# Reading a nanobody interface on a clostridial DNA-binding protein

## The site and the starting loops

The chemical problem here is a mixed surface. The target, a DNA-binding protein from Clostridia (the sequence may be one domain of it), offers a strand-built patch rich in tyrosine, histidine and isoleucine, with lysines, an arginine and acidic residues crowded around it. A binder has to cover the greasy, aromatic part while placing its polar and charged groups beside partners rather than rivals. The binder is a nanobody, and its three variable loops share that work. Every structure and every verdict on binding below is computed from a model, not measured in a laboratory.

Target sequence: MNYMKTGNTYILRIDRGEDIVKAVNDFCRLENITLGSLSGLGAVDSAKLGLYSIEKQEYIVNEFEGEYEITSLIGNITTKDSIPYIHMHMTISDITGAVMGGHLSEARVAVTCEIVIRTAEGTIEREPDPVIGINMMVFPESSL

Starting nanobody sequence: EVQLVESGGGLVQAGGSLRLSCVASGIIVAYDTLAWYRQPPGNERDWVATIFFEFAIYADSVKGRFTVSRDNAKNTLYLQMNSLEPEDTATYYCWDEWDKIWGQGTLVTVSS

Co-folded model of the target and the binder:
Amino acid sequence: MNYMKTGNTYILRIDRGEDIVKAVNDFCRLENITLGSLSGLGAVDSAKLGLYSIEKQEYIVNEFEGEYEITSLIGNITTKDSIPYIHMHMTISDITGAVMGGHLSEARVAVTCEIVIRTAEGTIEREPDPVIGINMMVFPESSL
Amino acid sequence: EVQLVESGGGLVQAGGSLRLSCVASGIIVAYDTLAWYRQPPGNERDWVATIFFEFAIYADSVKGRFTVSRDNAKNTLYLQMNSLEPEDTATYYCWDEWDKIWGQGTLVTVSS
């Protein structure tokens, strides 16, 4: 992986054979990125995309192997337990142009993955919601 | 030095419970893709459960009985094992998928 920083913006290139989720998490920890957004595109040869089913109380994962374009990669960066918490969703397209997507848990770069991270100062911590069971953003009262 | 160290294994009667721990040192494993595997005597290493981000997935044979969790402040992965059966007898290993690191294992023996 290689990167450049300019102002509050990071430009990343994740290389063939690297995992996108690992690379972004390692980078945000190294650079102490605690608040921001990300977007990206590229190509993967392996991906795990899914959703949490509230009805079933379980995560459902779909596994993809083959040639895929990353048609969107979108995420935000917050904190939980004072550690960077990177929430990403991805859509991919196959050789026919059929599109599939979900929450990104794993993806191996086939050619390149190019990511822009825009940072902001401050932090937004997450806490588990006792009803839904998902880590939800918690906003400071003074921000009202 | 980077390592994963499992503990909490032992002898338990069928229907009993155990909690396994996997403590990481030399790396931060918070929100890493981490897993439990087990190797029954004389058999291959089998996948048990994976925790990633804030979600977990389980092998069908343990779903509903086992729960994986982590404590990021302690840099520790847990496996809560309930309603243990003799077929759960194995050496249990933790695995860090991102850093490609195995622990040394902890033996669980379930007596009938």

Residues are numbered sequentially along each chain shown. In the starting model, the second loop covers the centre of the site. Phe52, Phe53, Phe55 and Ile57 of the binder lie against target residues that include Tyr59, Tyr85, His87 and His103, while binder Glu54 hydrogen-bonds to Tyr85 and Asn135. The first loop sits near target Arg29 and Ile83, and the third near target Lys22 and Glu106. Binder Lys63, in the framework, forms a salt bridge with target Glu58.

## Where the first and third loops meet the helix

Step 1 makes two substitutions, Ile28Trp in the first loop and Trp98Tyr in the third. Ile28 offers only a backbone hydrogen bond to target Arg29, and Trp98 lies against Val21, Lys22 and Asn25. Together the substitutions are expected to enhance affinity, and both enter the template. Trp28 now packs against Asp26, Arg29 and Leu30. Tyr98 contacts Asp19, Lys22 and Glu106, and its side chain hydrogen-bonds to the backbone of Ser105. Nearby, binder Tyr31 gains a hydrogen bond to the backbone of Pro84. Tyrosine probably suits this polar corner because it pairs an aromatic ring with a hydroxyl, though the two changes are not separated.

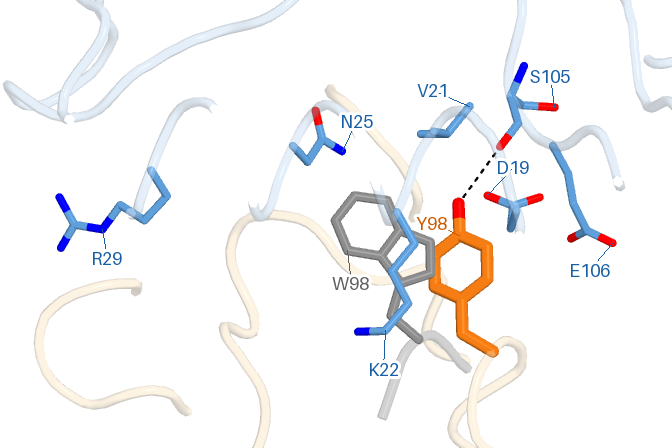
Trp98Tyr beside target Asp19, Lys22, Ser105 and Glu106, with the old side chain gray, the new one orange and the target's residues blue. Here and below, any dashes link polar atoms that lie close in one sampled model; a bond that most other predictions lack is treated as absent in the text.

Step 2 combines Tyr31Asp, Phe52Asn and Glu54His. In the template, Tyr31 touches Asn25, Arg29 and Pro84, Phe52 covers Tyr59 and Ser105, and Glu54 bonds to Tyr85 and to the backbone of Asn135. The trio is expected to reduce affinity sharply, so the template stands. The model cannot place the new side chains reliably. One plausible factor is that small, polar Asn52 gives up the aromatic surface that Phe52 lays on Tyr59.

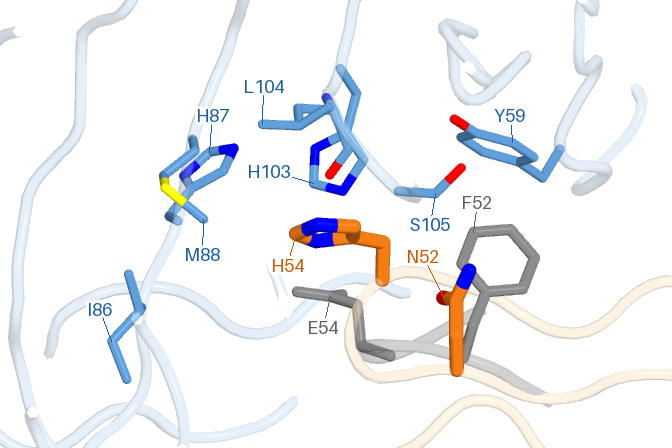
Glu54His and Phe52Asn laid onto the earlier design's pose, near target Tyr59, His87, His103 and Ser105.

Step 3 tests Tyr98Lys alone. The tyrosine being replaced contacts Asp19, Lys22 and Glu106 and bonds to the backbone of Ser105. This substitution, too, is expected to reduce affinity by a large margin, and the template keeps Tyr98. No dependable position emerges for the lysine, so the contacts say little; the loss of the aromatic ring is a likely contributor.

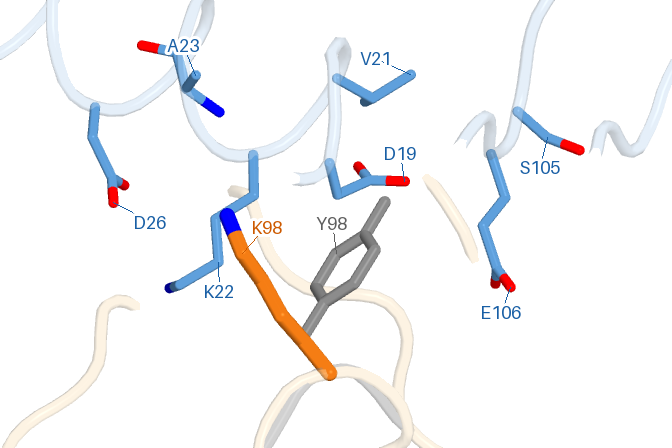
Tyr98Lys laid onto the earlier design's pose, near target Asp19, Lys22, Ser105 and Glu106.

Step 4 moves one residue back along the third loop, with Glu97Ser. In the template, Glu97 forms a salt bridge with target Lys48 but also sits close to Glu106, which carries the same negative charge. The substitution is expected to enhance affinity, and Ser97 joins the template. The serine hydrogen-bonds to Glu106. Relief from the repulsion between two acids probably outweighs the lost salt bridge.

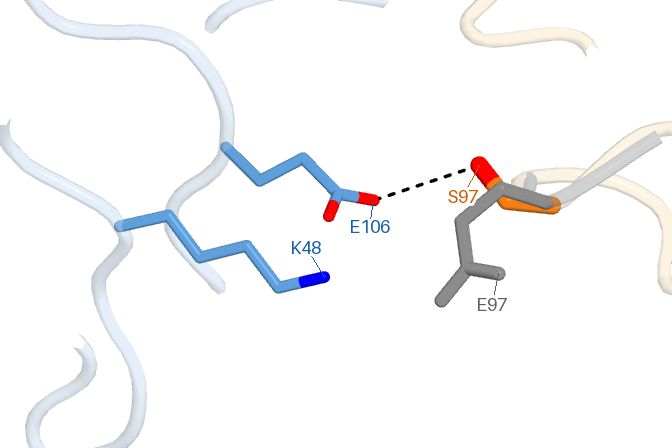
Glu97Ser between target Lys48 and Glu106.

## The first loop and its neighbours

Step 5 is a single substitution, Tyr31Met. Tyr31 packs against Asn25, Arg29 and Pro84, and its side chain hydrogen-bonds to the backbone of Pro84. On this template, methionine is expected to reduce affinity, and Tyr31 stays. Met31 still packs on Asn25 and Arg29, adds Ile83, and makes a backbone hydrogen bond to Asn25. What it cannot do is replace the tyrosine's side-chain hydrogen bond, which may account for the loss.

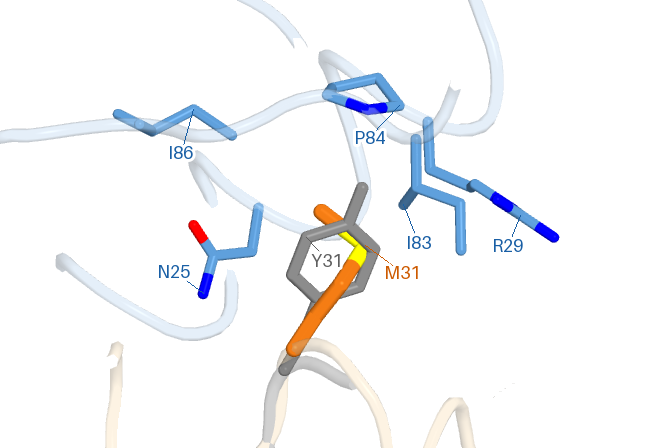
Tyr31Met near target Asn25, Arg29, Ile83 and Pro84.

Step 6 brings Asp32Gly, Thr33Asp and Tyr98Asp together. Asp32 holds a salt bridge with target Lys22, although it also lies near acidic Asp26. Thr33 makes only marginal contact with Ser105 and Glu106, and Tyr98 has the contacts already described. The combination is expected to reduce affinity greatly, and none of it is kept. The modelled side chains have no trustworthy placement. Two new acids close to Glu106 would plausibly be repelled by it.

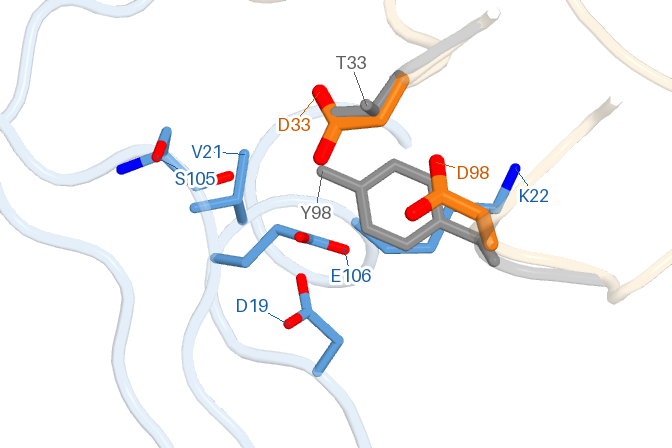
Tyr98Asp and Thr33Asp laid onto the earlier design's pose, near target Asp19, Lys22, Ser105 and Glu106.

Step 7 substitutes Tyr31Phe, Phe55Leu and Tyr98Phe. Both tyrosines hydrogen-bond to target backbone, at Pro84 and Ser105 respectively, and Phe55 packs among Tyr52, Tyr59 and His103. A large drop in affinity is expected, leaving the template as it was. The new side chains are not confidently positioned, but phenylalanine has no hydroxyl and cannot make either tyrosine's hydrogen bond, which is a reasonable part of the explanation. The share due to Leu55 is unknown.

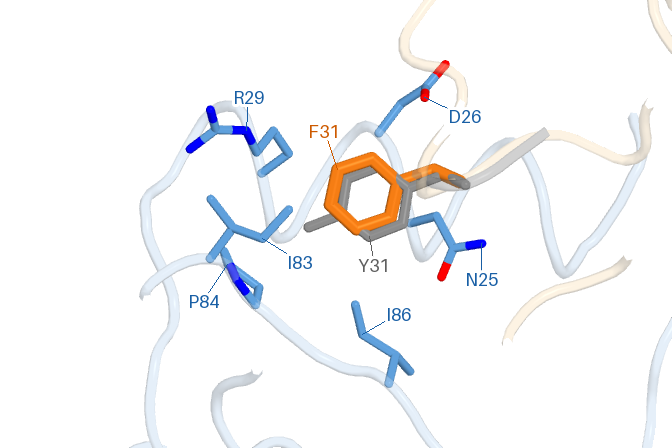
Tyr31Phe laid onto the earlier design's pose, near target Asn25, Arg29, Ile83 and Pro84.

## The second loop over the aromatic patch

Step 8 pairs Phe52Gln with Glu54Thr. Phe52 rests on Tyr59 and Ser105. Glu54 hydrogen-bonds to Tyr85 and the backbone of Asn135, and packs against Ile134. The pair is expected to reduce affinity markedly, and the template is unchanged. Neither replacement settles into a reliable pose. Threonine is shorter than glutamate, so it may fail to reach the same partners, but the effects of the two substitutions remain tangled.

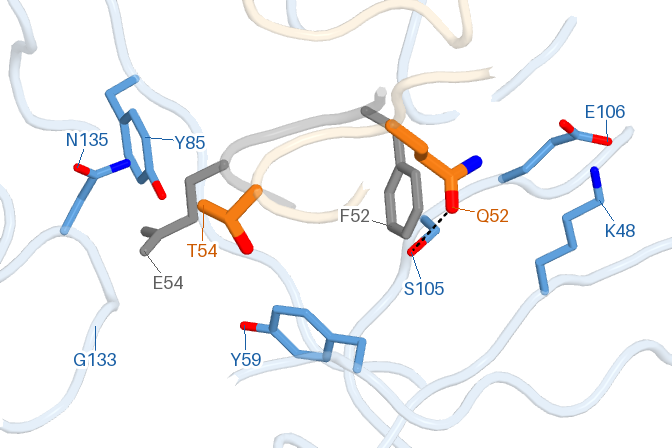
Glu54Thr and Phe52Gln near target Tyr59, Tyr85, Ser105 and Asn135.

Step 9 joins Phe53Tyr to Tyr98Thr. Phe53 packs against Tyr85, His87 and His103, while Tyr98 fills its usual place beside Lys22 and Glu106. Together they are expected to reduce affinity strongly, and both are dropped. Tyr53 keeps Tyr85 and His103 and gains a side-chain hydrogen bond to the backbone of Ile86, but loses its packing on His87. Thr98 retains only Asp19 and Lys22. The missing ring at position 98 is a likely cause, though the pair cannot show whether Tyr53 helps or harms.

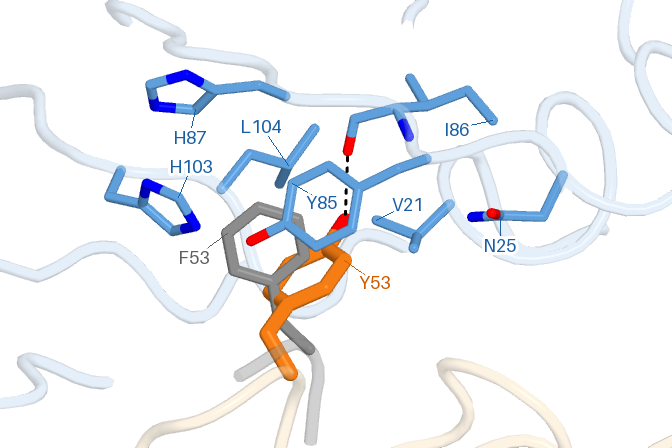
Phe53Tyr near target Tyr85, Ile86, His87 and His103.

## Charge and bulk beside the strands

Step 10 returns to the first loop with Tyr31Arg alone. The tyrosine it replaces touches Asn25, Arg29 and Pro84 and bonds to the backbone of Pro84. Arginine is expected to reduce affinity here, and Tyr31 remains. Arg31 gains hydrogen bonds to the backbone of Lys80, Ile83 and Pro84, so a count of bonds would mislead. Its positive charge sits in a neighbourhood that already holds target Lys80 and Arg29, a plausible cost.

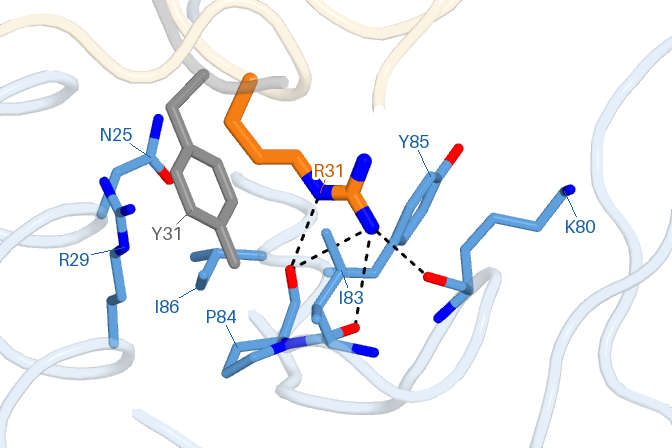
Tyr31Arg near target Arg29, Lys80, Ile83 and Pro84.

Step 11 combines Thr33Arg with Ile57Phe. Thr33 has only slight contact with the target, and Ile57 packs on Tyr59. The pair is expected to reduce affinity sharply and is not carried forward. Arg33 forms a salt bridge with Glu106 and a hydrogen bond to Ser105, although it also lies near positively charged Lys48. Phe57 keeps Tyr59 and adds Val61. Elsewhere, binder Asp32 loses its salt bridge with Lys22. These contacts do not clearly explain so large a loss.

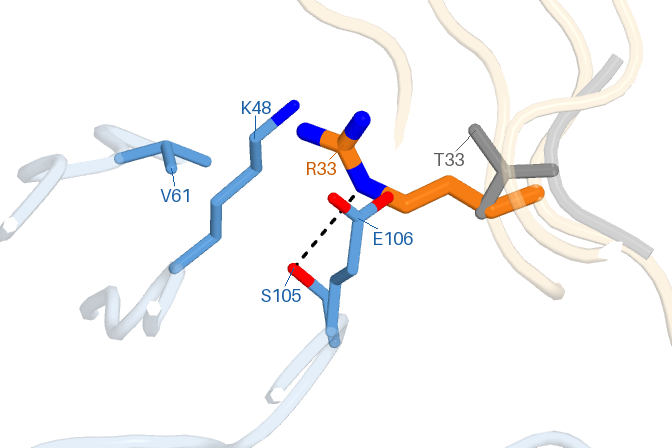
Thr33Arg near target Lys48, Ser105 and Glu106.

## The third loop's tyrosine and the first loop's turn

Step 12 isolates Tyr98His. Tyr98 spans Asp19, Lys22 and Glu106 and hydrogen-bonds to the backbone of Ser105. Histidine is expected to reduce affinity by a wide margin, so the tyrosine is retained. His98 packs on Lys22 alone. It is aromatic and polar, yet smaller than tyrosine, and probably too short to hold the other contacts.

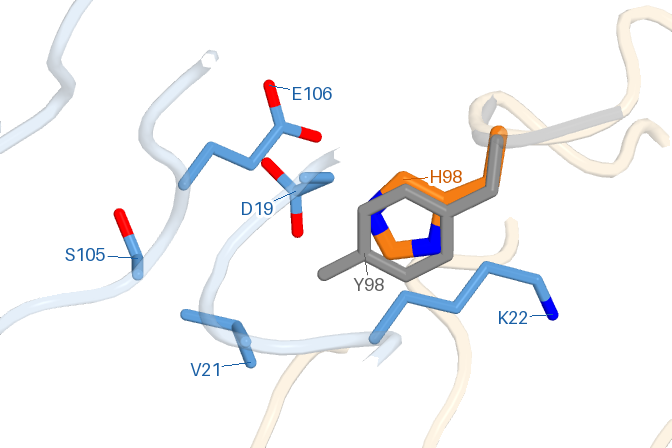
Tyr98His near target Asp19, Lys22, Ser105 and Glu106.

Step 13 sets Phe53Tyr, Ile57Val and Tyr98Asp in one design. The residues replaced cover Tyr85, His87 and His103 (Phe53), Tyr59 (Ile57), and the Lys22 and Glu106 corner (Tyr98). Affinity is expected to fall heavily, and the template is untouched. The model offers no secure pose for any of the three. An acid at position 98 would lie near target Asp19 and Glu106, so repulsion is a fair suspicion, but the trio cannot assign blame.

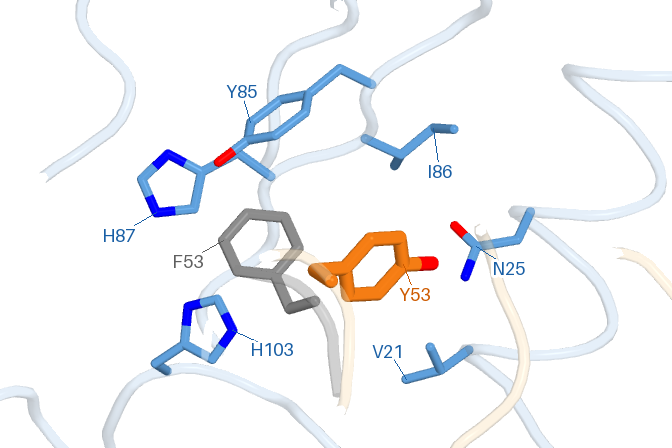
Phe53Tyr laid onto the earlier design's pose, near target Tyr85, Ile86, His87 and His103.

Step 14 changes three consecutive residues: Tyr31Met, Asp32Tyr and Thr33Arg. Tyr31 bonds to the backbone of Pro84, Asp32 pairs with Lys22 while crowding Asp26, and Thr33 contributes little. The set is expected to enhance affinity, and all three substitutions enter the template. Met31 packs on Asn25, Arg29 and Ile83, Tyr32 hydrogen-bonds to Asp26, and Arg33 packs on Lys48 and Ser105. Replacing an acid beside Asp26 with a neutral, polar ring probably helps. Met31 alone fared worse in step 5, and Arg33 failed alongside Phe57 in step 11, so the benefit appears to depend on context.

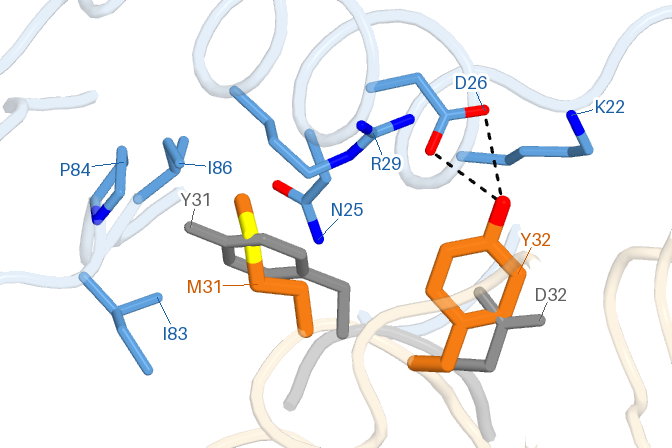
Tyr31Met and Asp32Tyr near target Lys22, Asn25, Asp26, Arg29 and Ile83.

## Across the loops together

Step 15 pairs Phe53Asp with Tyr98Trp. Phe53 packs on Tyr85, His87 and His103; Tyr98 now touches Val21 as well as Asp19, Lys22 and Glu106. The pair is expected to reduce affinity, and the template holds. Asp53 hydrogen-bonds to His103 but keeps only Tyr85 as a packing partner. Trp98 loses Glu106 and the bond to the backbone of Ser105. Giving up an aromatic side chain at position 53 is one likely cost, inseparable here from the change at 98.

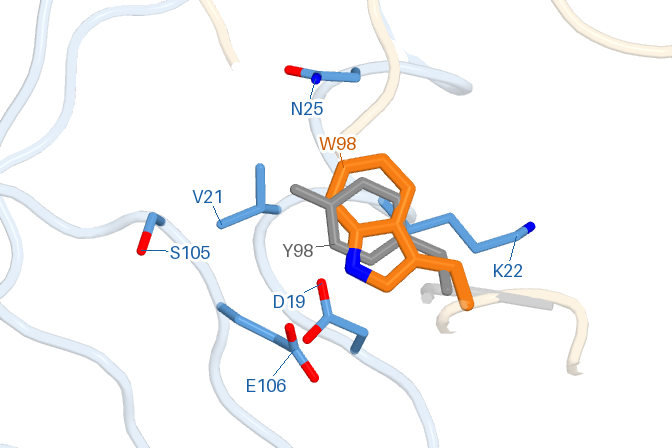
Tyr98Trp near target Asp19, Val21, Lys22, Ser105 and Glu106.

Step 16 combines Met31Arg, Phe55Trp and Ser97Tyr. Met31 packs on Asn25, Arg29 and Ile83, Phe55 on Tyr52, Tyr59 and His103, and Ser97 bonds to Glu106. The outcome is a large expected reduction in affinity, and the template is kept. Arg31 bonds to the backbone of Lys80 and Pro84, and Trp55 preserves all of Phe55's packing. Tyr97, however, finds no lasting partner, and Arg33 loses its contacts. The bulk of Tyr97 may disturb the space that serine fitted, though the other changes could contribute.

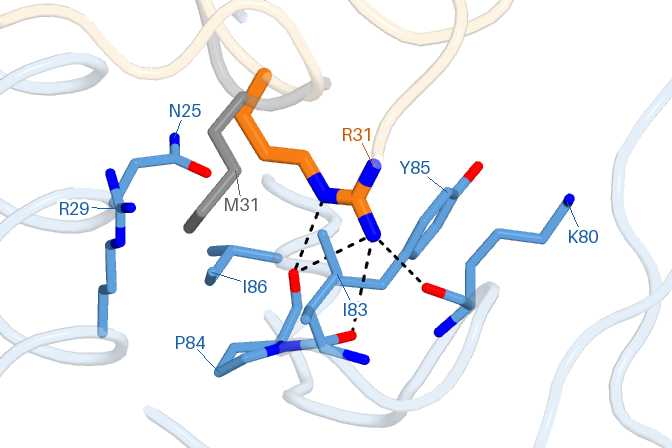
Met31Arg near target Asn25, Lys80, Ile83, Pro84 and Tyr85.

The best design overall is therefore the template from step 14, carrying Ile28Trp, Tyr31Met, Asp32Tyr, Thr33Arg, Glu97Ser and Trp98Tyr. Its predicted affinity is far better than the starting design's, and its interface is modelled with confidence.

Best design sequence: EVQLVESGGGLVQAGGSLRLSCVASGIWVAMYRLAWYRQPPGNERDWVATIFFEFAIYADSVKGRFTVSRDNAKNTLYLQMNSLEPEDTATYYCWDSYDKIWGQGTLVTVSS

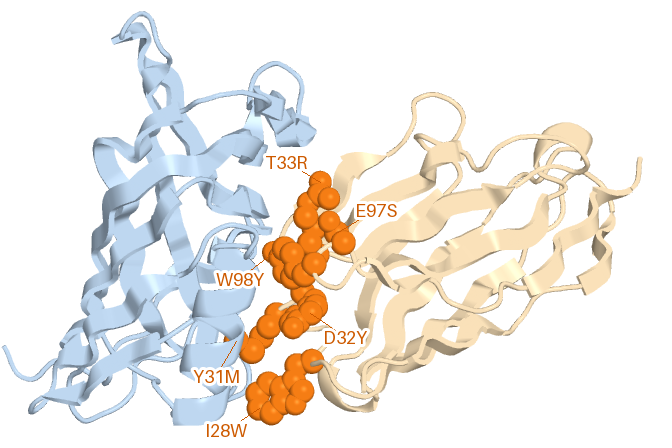
The whole complex, with the target pale blue, the binder pale orange and the side chains that differ from the start shown as orange spheres.

## What this target wants from a binder

The predictions favor tyrosine at binder position 98 most clearly. Lysine and histidine each fail there as single substitutions, and aspartate, phenylalanine, threonine and tryptophan all appear in combinations that lose. A ring with a hydroxyl seems to fit the corner formed by Lys22, Ser105 and Glu106. Next to it, at position 97, a small, uncharged polar residue is preferred to an acid facing Glu106; the larger tyrosine was tried only in company.

Across the centre, the predictions favor keeping Phe52, Phe53 and Phe55 against the tyrosines and histidines, Ile57 on Tyr59, and Glu54 at Tyr85 and Asn135. Every replacement at these positions came with others and lost, so the advice is to leave them alone rather than to treat each as proven essential.

The first loop depends on context. Tyrosine at 31 beats methionine and arginine when Asp32 and Thr33 surround it, yet methionine succeeds beside Tyr32 and Arg33. Those three are best treated as a unit. Trp28 covers Arg29 and Ile83 in the best model, but its own contribution was never isolated.

What to avoid follows from the same chemistry: acids crowding Asp26 or Glu106, extra positive charge near Lys80 and Arg29, and the loss of aromatic surface over the central patch. New hydrogen bonds alone are a poor guide, since Arg31 gained several and was still predicted to bind less well.